Mutating a nanobody against an ArsR family regulator

The target was an ArsR family transcriptional regulator from the Terrabacteria group.

Target sequence: MVEDQVLDRAYAALADPTRRWVLETLRGGDARITDLAAPLPMTFAGVSRHVGVLESAGLVRREVRGREHWLSLQPDGLAMAQRWIDEQTDFWSTRADALEARLRRTGRGERSDGKSARGRTP

Starting nanobody, numbered sequentially along the chain: AVQLQASGGGFVQPGGSLRLSCAASGFTIRLYAIGWFRQAPGKEREFVSAIFVVPDTAYYADSVKGRFTISRDNSKNTVYLQMNSLRAEDTATYYCARLTQIIPDGSGWEVRADVWGQGTQVTVSS

Nothing here was measured: the structures were predicted, and every binding outcome was inferred from them.

The first step changed the nanobody's CDR2 with F to S at position 52 and V to P at position 54. Neither old residue had reliable contacts, as the starting design could not be placed confidently. The pair was predicted to strengthen binding and became the incumbent, the design carried forward. S52 rested against target P41, while P54 packed against target P17 and W21 and made a backbone hydrogen bond to T18. Less bulk at 52, a stiffer loop at 54, or both may have helped.

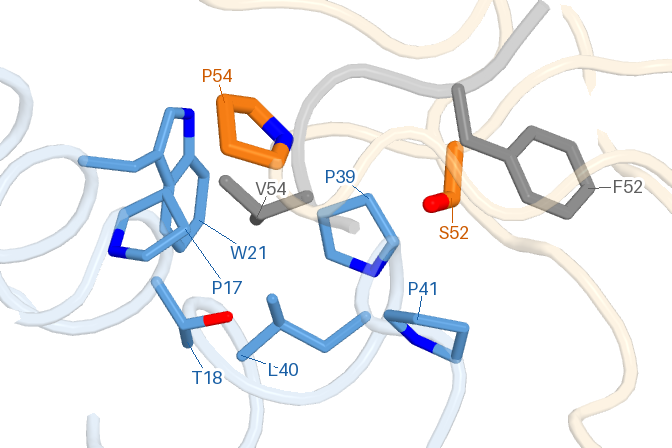
F to S at position 52 and V to P at position 54 near target P17, T18, W21 and P41, with old side chains gray, new ones orange and target residues blue. Here and below, any dashes link polar atoms that lie close in one sampled model; only those that persist from model to model count as bonds in the text.

Next came I to F at position 102 in CDR3, where the isoleucine's backbone was hydrogen bonded to that of target A38. The predicted effect was negative, and the incumbent stayed. No reliable pose emerged to explain why phenylalanine fared poorly in this background.

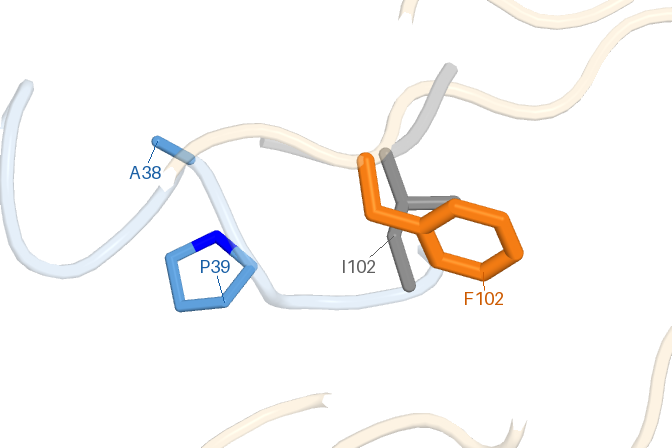
I to F at position 102 beside target A38 and P39.

Step three combined P to T at position 54 with P to A at position 55. The first proline had touched target P17, T18 and W21, the second P41. This was predicted to weaken binding greatly and was dropped. The complex became uncertain, perhaps because the rings had supplied both nonpolar surface and loop rigidity.

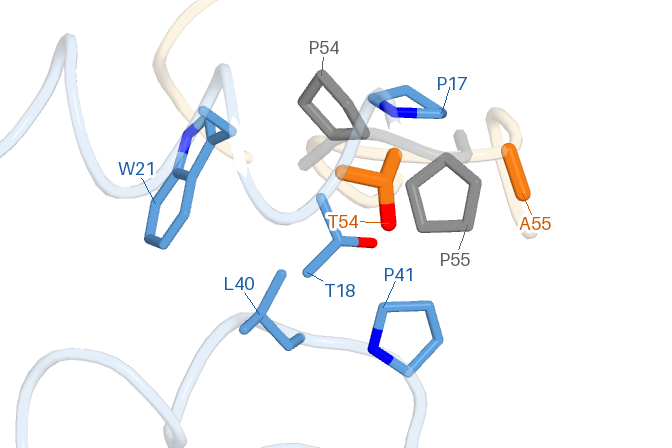
P to T at position 54 and P to A at position 55 near target P17, W21 and P41.

In CDR3, I to P at position 102 accompanied P to K at position 104. I102 had bonded to target A38, while P104 had no consistent partner. The pair was predicted to be deleterious and was discarded. Placement was unreliable, possibly because proline at 102 restricted the backbone and removed its hydrogen bond donor.

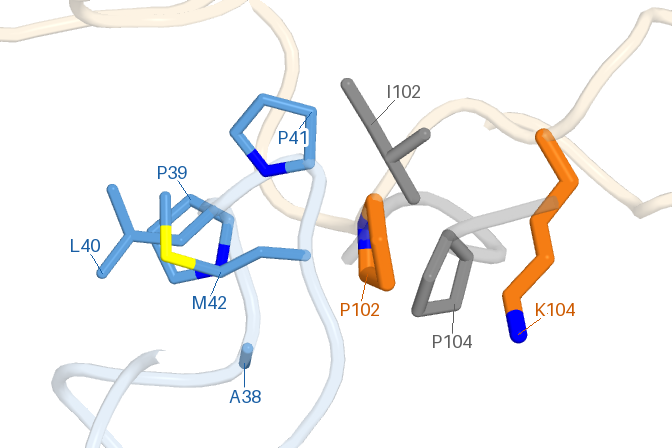
I to P at position 102 and P to K at position 104 along target A38 to M42.

Step five made V to L at position 53 and P to F at position 104. V53 had nestled against target W21, P39 and L40, whereas P104 lacked stable contacts. The predicted effect was strongly negative, so neither was kept. No dependable pose remained, and leucine may have been too long for that hydrophobic spot.

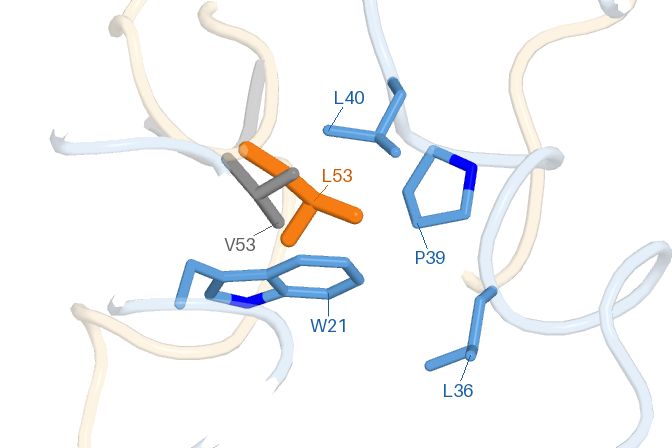
V to L at position 53, overlaid on the earlier pose near target W21, P39 and L40.

P to Y at position 54 then came with T to I at position 57, replacing the proline against target P17, T18 and W21 and a threonine against P41. Binding was predicted to weaken sharply, and the incumbent stood. The variant could not be placed confidently. Tyrosine's bulk might have been responsible, though the mutations were not separated.

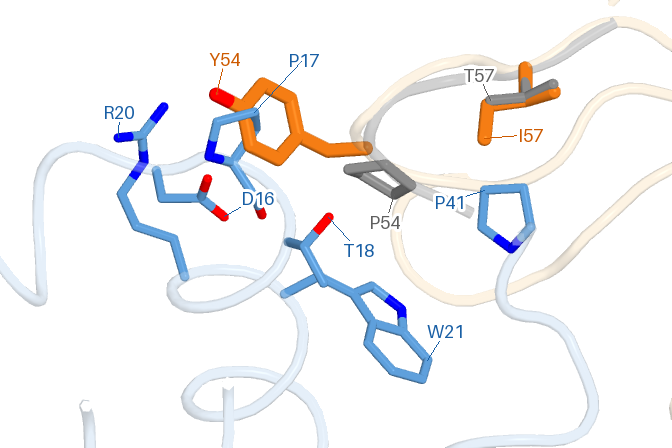
P to Y at position 54 and T to I at position 57, overlaid on the earlier pose near target P17, W21 and P41.

Step seven paired S to I at position 52 with Q to R at position 101. S52 had leaned on target P41, and Q101 in CDR3 had grazed A38. Predicted to be highly deleterious, the pair was dropped. The pose was uncertain, with crowding at 52 one plausible cause.

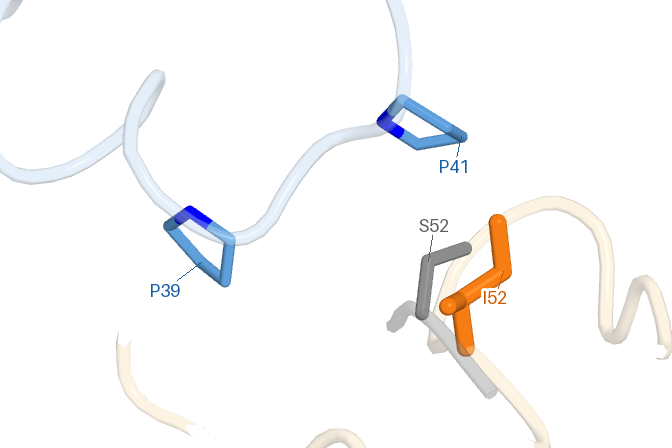
S to I at position 52 beside target P39 and P41.

P to A at position 55 returned alongside Y to F at position 59. P55 had sat against target P41, which Y59 only brushed. The predicted effect was negative, and neither was retained. F59 now packed against target P41, but A55 had no stable contact. Binder V53 lost target P39 and L40, and binder P54 traded its hydrogen bond to T18 for packing, suggesting that P55 had helped shape the loop.

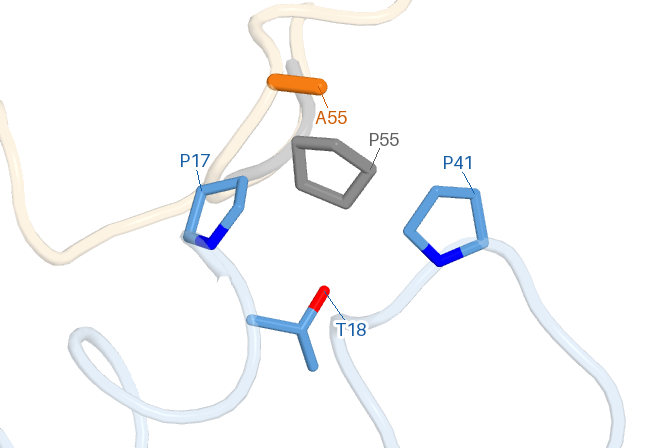
P to A at position 55 near target P17, T18 and P41.

Step nine was T to L at position 100, a CDR3 residue that skimmed target A38 and P39. It was predicted to be beneficial and joined the incumbent. Leucine touched the same residues just as lightly, so the contacts did not explain the gain.

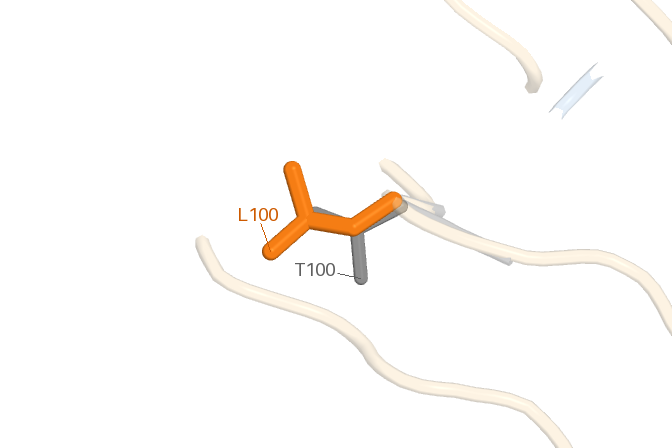
T to L at position 100, with no target residue close enough to draw.

L to F at position 31 in CDR1 arrived with V to T at position 111 in CDR3. L31 had contacted target E24 and made a backbone hydrogen bond to W21, while V111 had no regular partner. Binding was predicted to strengthen, and both were kept. F31 lay against target W21, E24 and T25, and binder R30 now made a backbone hydrogen bond to W21. The broad aromatic ring plausibly covered this helix better, though its effect was not isolated.

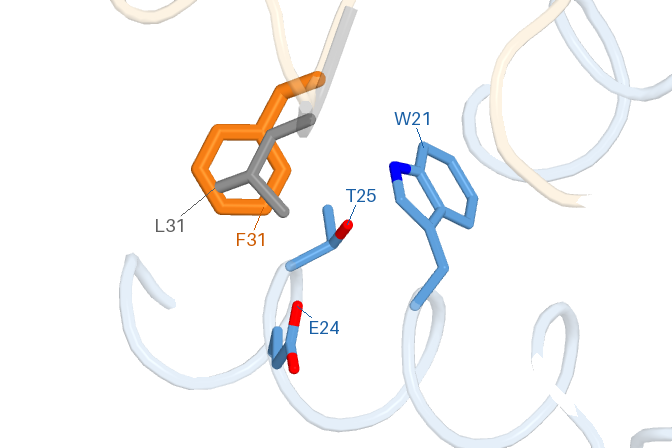
L to F at position 31 beside target W21, E24 and T25.

Step eleven made Y to L at position 59, L to M at position 100 and I to F at position 102. Y59 had grazed target P41, and L100 had grazed A38 and P39. I102 had its backbone bond to target A38 and by now touched P39. The predicted effect was positive, giving a new incumbent. L59 had no lasting contact, and M100 brushed only target A38. F102 kept the bond and spanned target P39 and P41, while binder V53 gained a backbone hydrogen bond with P39. Aromatic rings pack well against prolines, but this mutation had been unfavorable alone, so its value probably depended on the surrounding sequence.

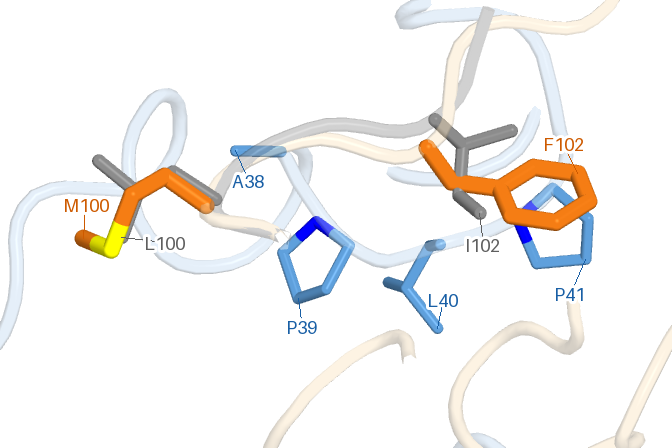
L to M at position 100 and I to F at position 102 along target A38 to P41.

Then came F to E at position 31, V to I at position 53 and F to P at position 102. F31 had covered the target's helix, V53 had touched W21, P39 and L40, and F102 had engaged A38, P39 and P41. The trio was predicted to be severely deleterious and was rejected. No trustworthy pose remained. Repulsion from target E24, crowding at 53 or a lost backbone bond at 102 could each have contributed.

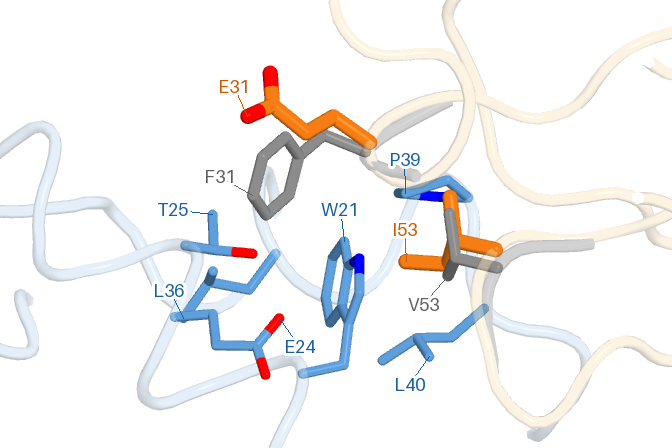
F to E at position 31 and V to I at position 53, overlaid on the earlier pose near target W21, E24 and P39.

Step thirteen tried P to Y at position 54 alone, at the contact with target P17, T18 and W21. It was predicted to weaken binding greatly and was discarded. Placement again became unreliable, suggesting that this site suited a compact, rigid residue.

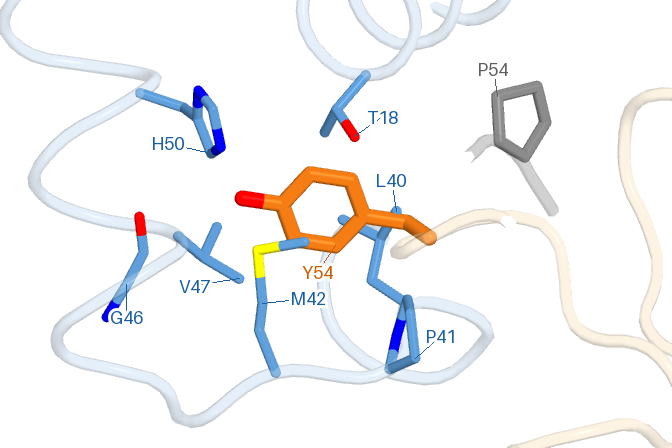
P to Y at position 54, overlaid on the earlier pose near target T18, L40 and M42.

F to Y at position 31 was next combined with V to P at position 53. F31 had touched target W21, E24 and T25, and V53 had touched W21, P39 and L40. The predicted effect was negative, leaving the incumbent in place. Both new residues kept that packing, but the backbone bond to target P39 vanished, probably because proline has no amide hydrogen to donate.

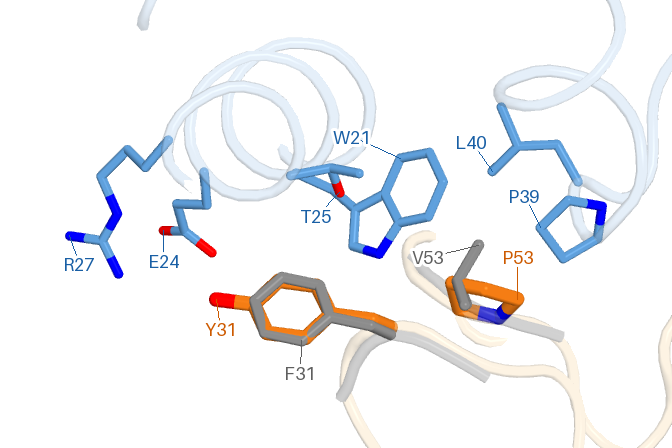
F to Y at position 31 and V to P at position 53 near target W21, E24, P39 and L40.

Step fifteen made P to A at position 54 and P to R at position 55, replacing the prolines facing target P17, T18, W21 and P41. Binding was predicted to weaken substantially, and both were dropped. The nanobody adopted another pose, with A54 against target E24 and R55 forming a salt bridge to E24 near the target's like-charged R27. That ion pair apparently could not replace the prolines' fit.

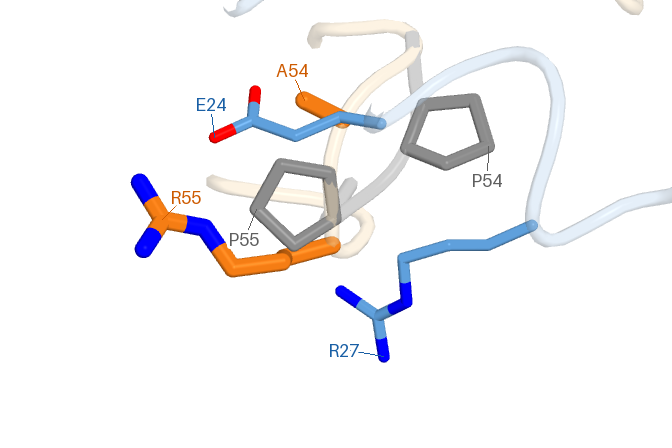
P to A at position 54 and P to R at position 55 near target E24 and R27, with the old binder overlaid on the new pose.

V to I at position 53 was then tried alone. The valine had contacted target W21, P39 and L40 and bonded to the P39 backbone. The predicted effect was strongly negative, so valine stayed. The pose changed and I53 touched only target W21, suggesting too little room for even one extra carbon.

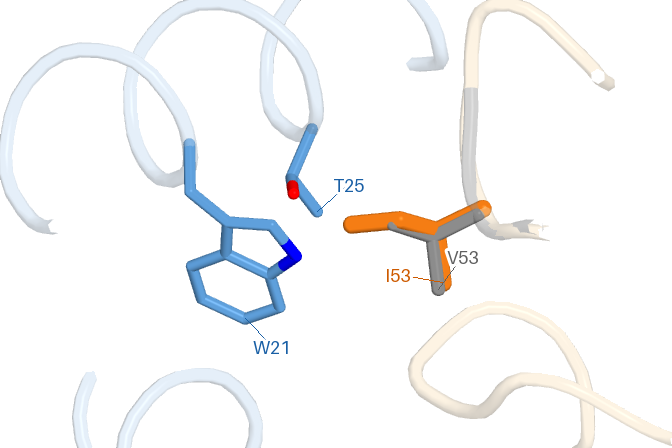
V to I at position 53 near target W21 and T25, with the old binder overlaid on the new pose.

Step seventeen was S to G at position 52, where serine had rested on target P41. It was predicted to be highly deleterious and was not kept. G52 only skimmed target P39, and binder V53 lost its backbone bond to that residue. Glycine may have both removed packing and loosened the loop.

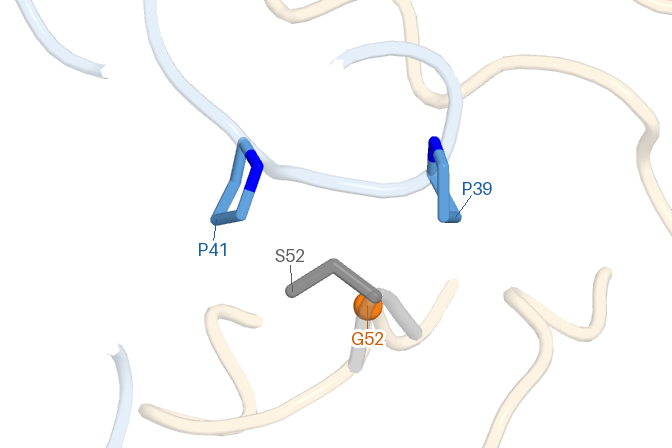
S to G at position 52 beside target P39 and P41.

The best design was the incumbent from step eleven, predicted to bind far better than the start and with a confidently modelled interface. Its new residues were F31, S52, P54, L59, M100, F102 and T111.

Final sequence: AVQLQASGGGFVQPGGSLRLSCAASGFTIRFYAIGWFRQAPGKEREFVSAISVPPDTALYADSVKGRFTISRDNSKNTVYLQMNSLRAEDTATYYCARLMQFIPDGSGWETRADVWGQGTQVTVSS

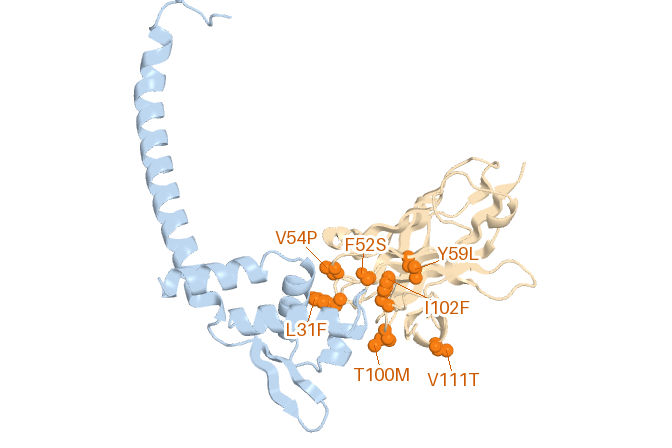
The final complex, with the target pale blue, the binder pale orange and side chains that differ from the start as orange spheres.

Overall, the predictions favored close, mostly nonpolar packing over the target's helix around W21 and its stretch from A38 to P41, supported by backbone hydrogen bonds. In the binder's CDR2, that meant a small serine at 52, valine with a free backbone amide at 53, rigid prolines at 54 and 55, and T57 against target P41. In CDR1, the best design set aromatic F31 on the helix and positively charged R30 in a salt bridge with target E24. In CDR3, Q101 touched target A38, and F102 covered target P39 and P41, although that ring was accepted only alongside other mutations. The predictions disfavored glycine or bulk at 52, larger side chains at 53, replacing either CDR2 proline, and variants with proline at 53 or 102, where the backbone bonded to the target.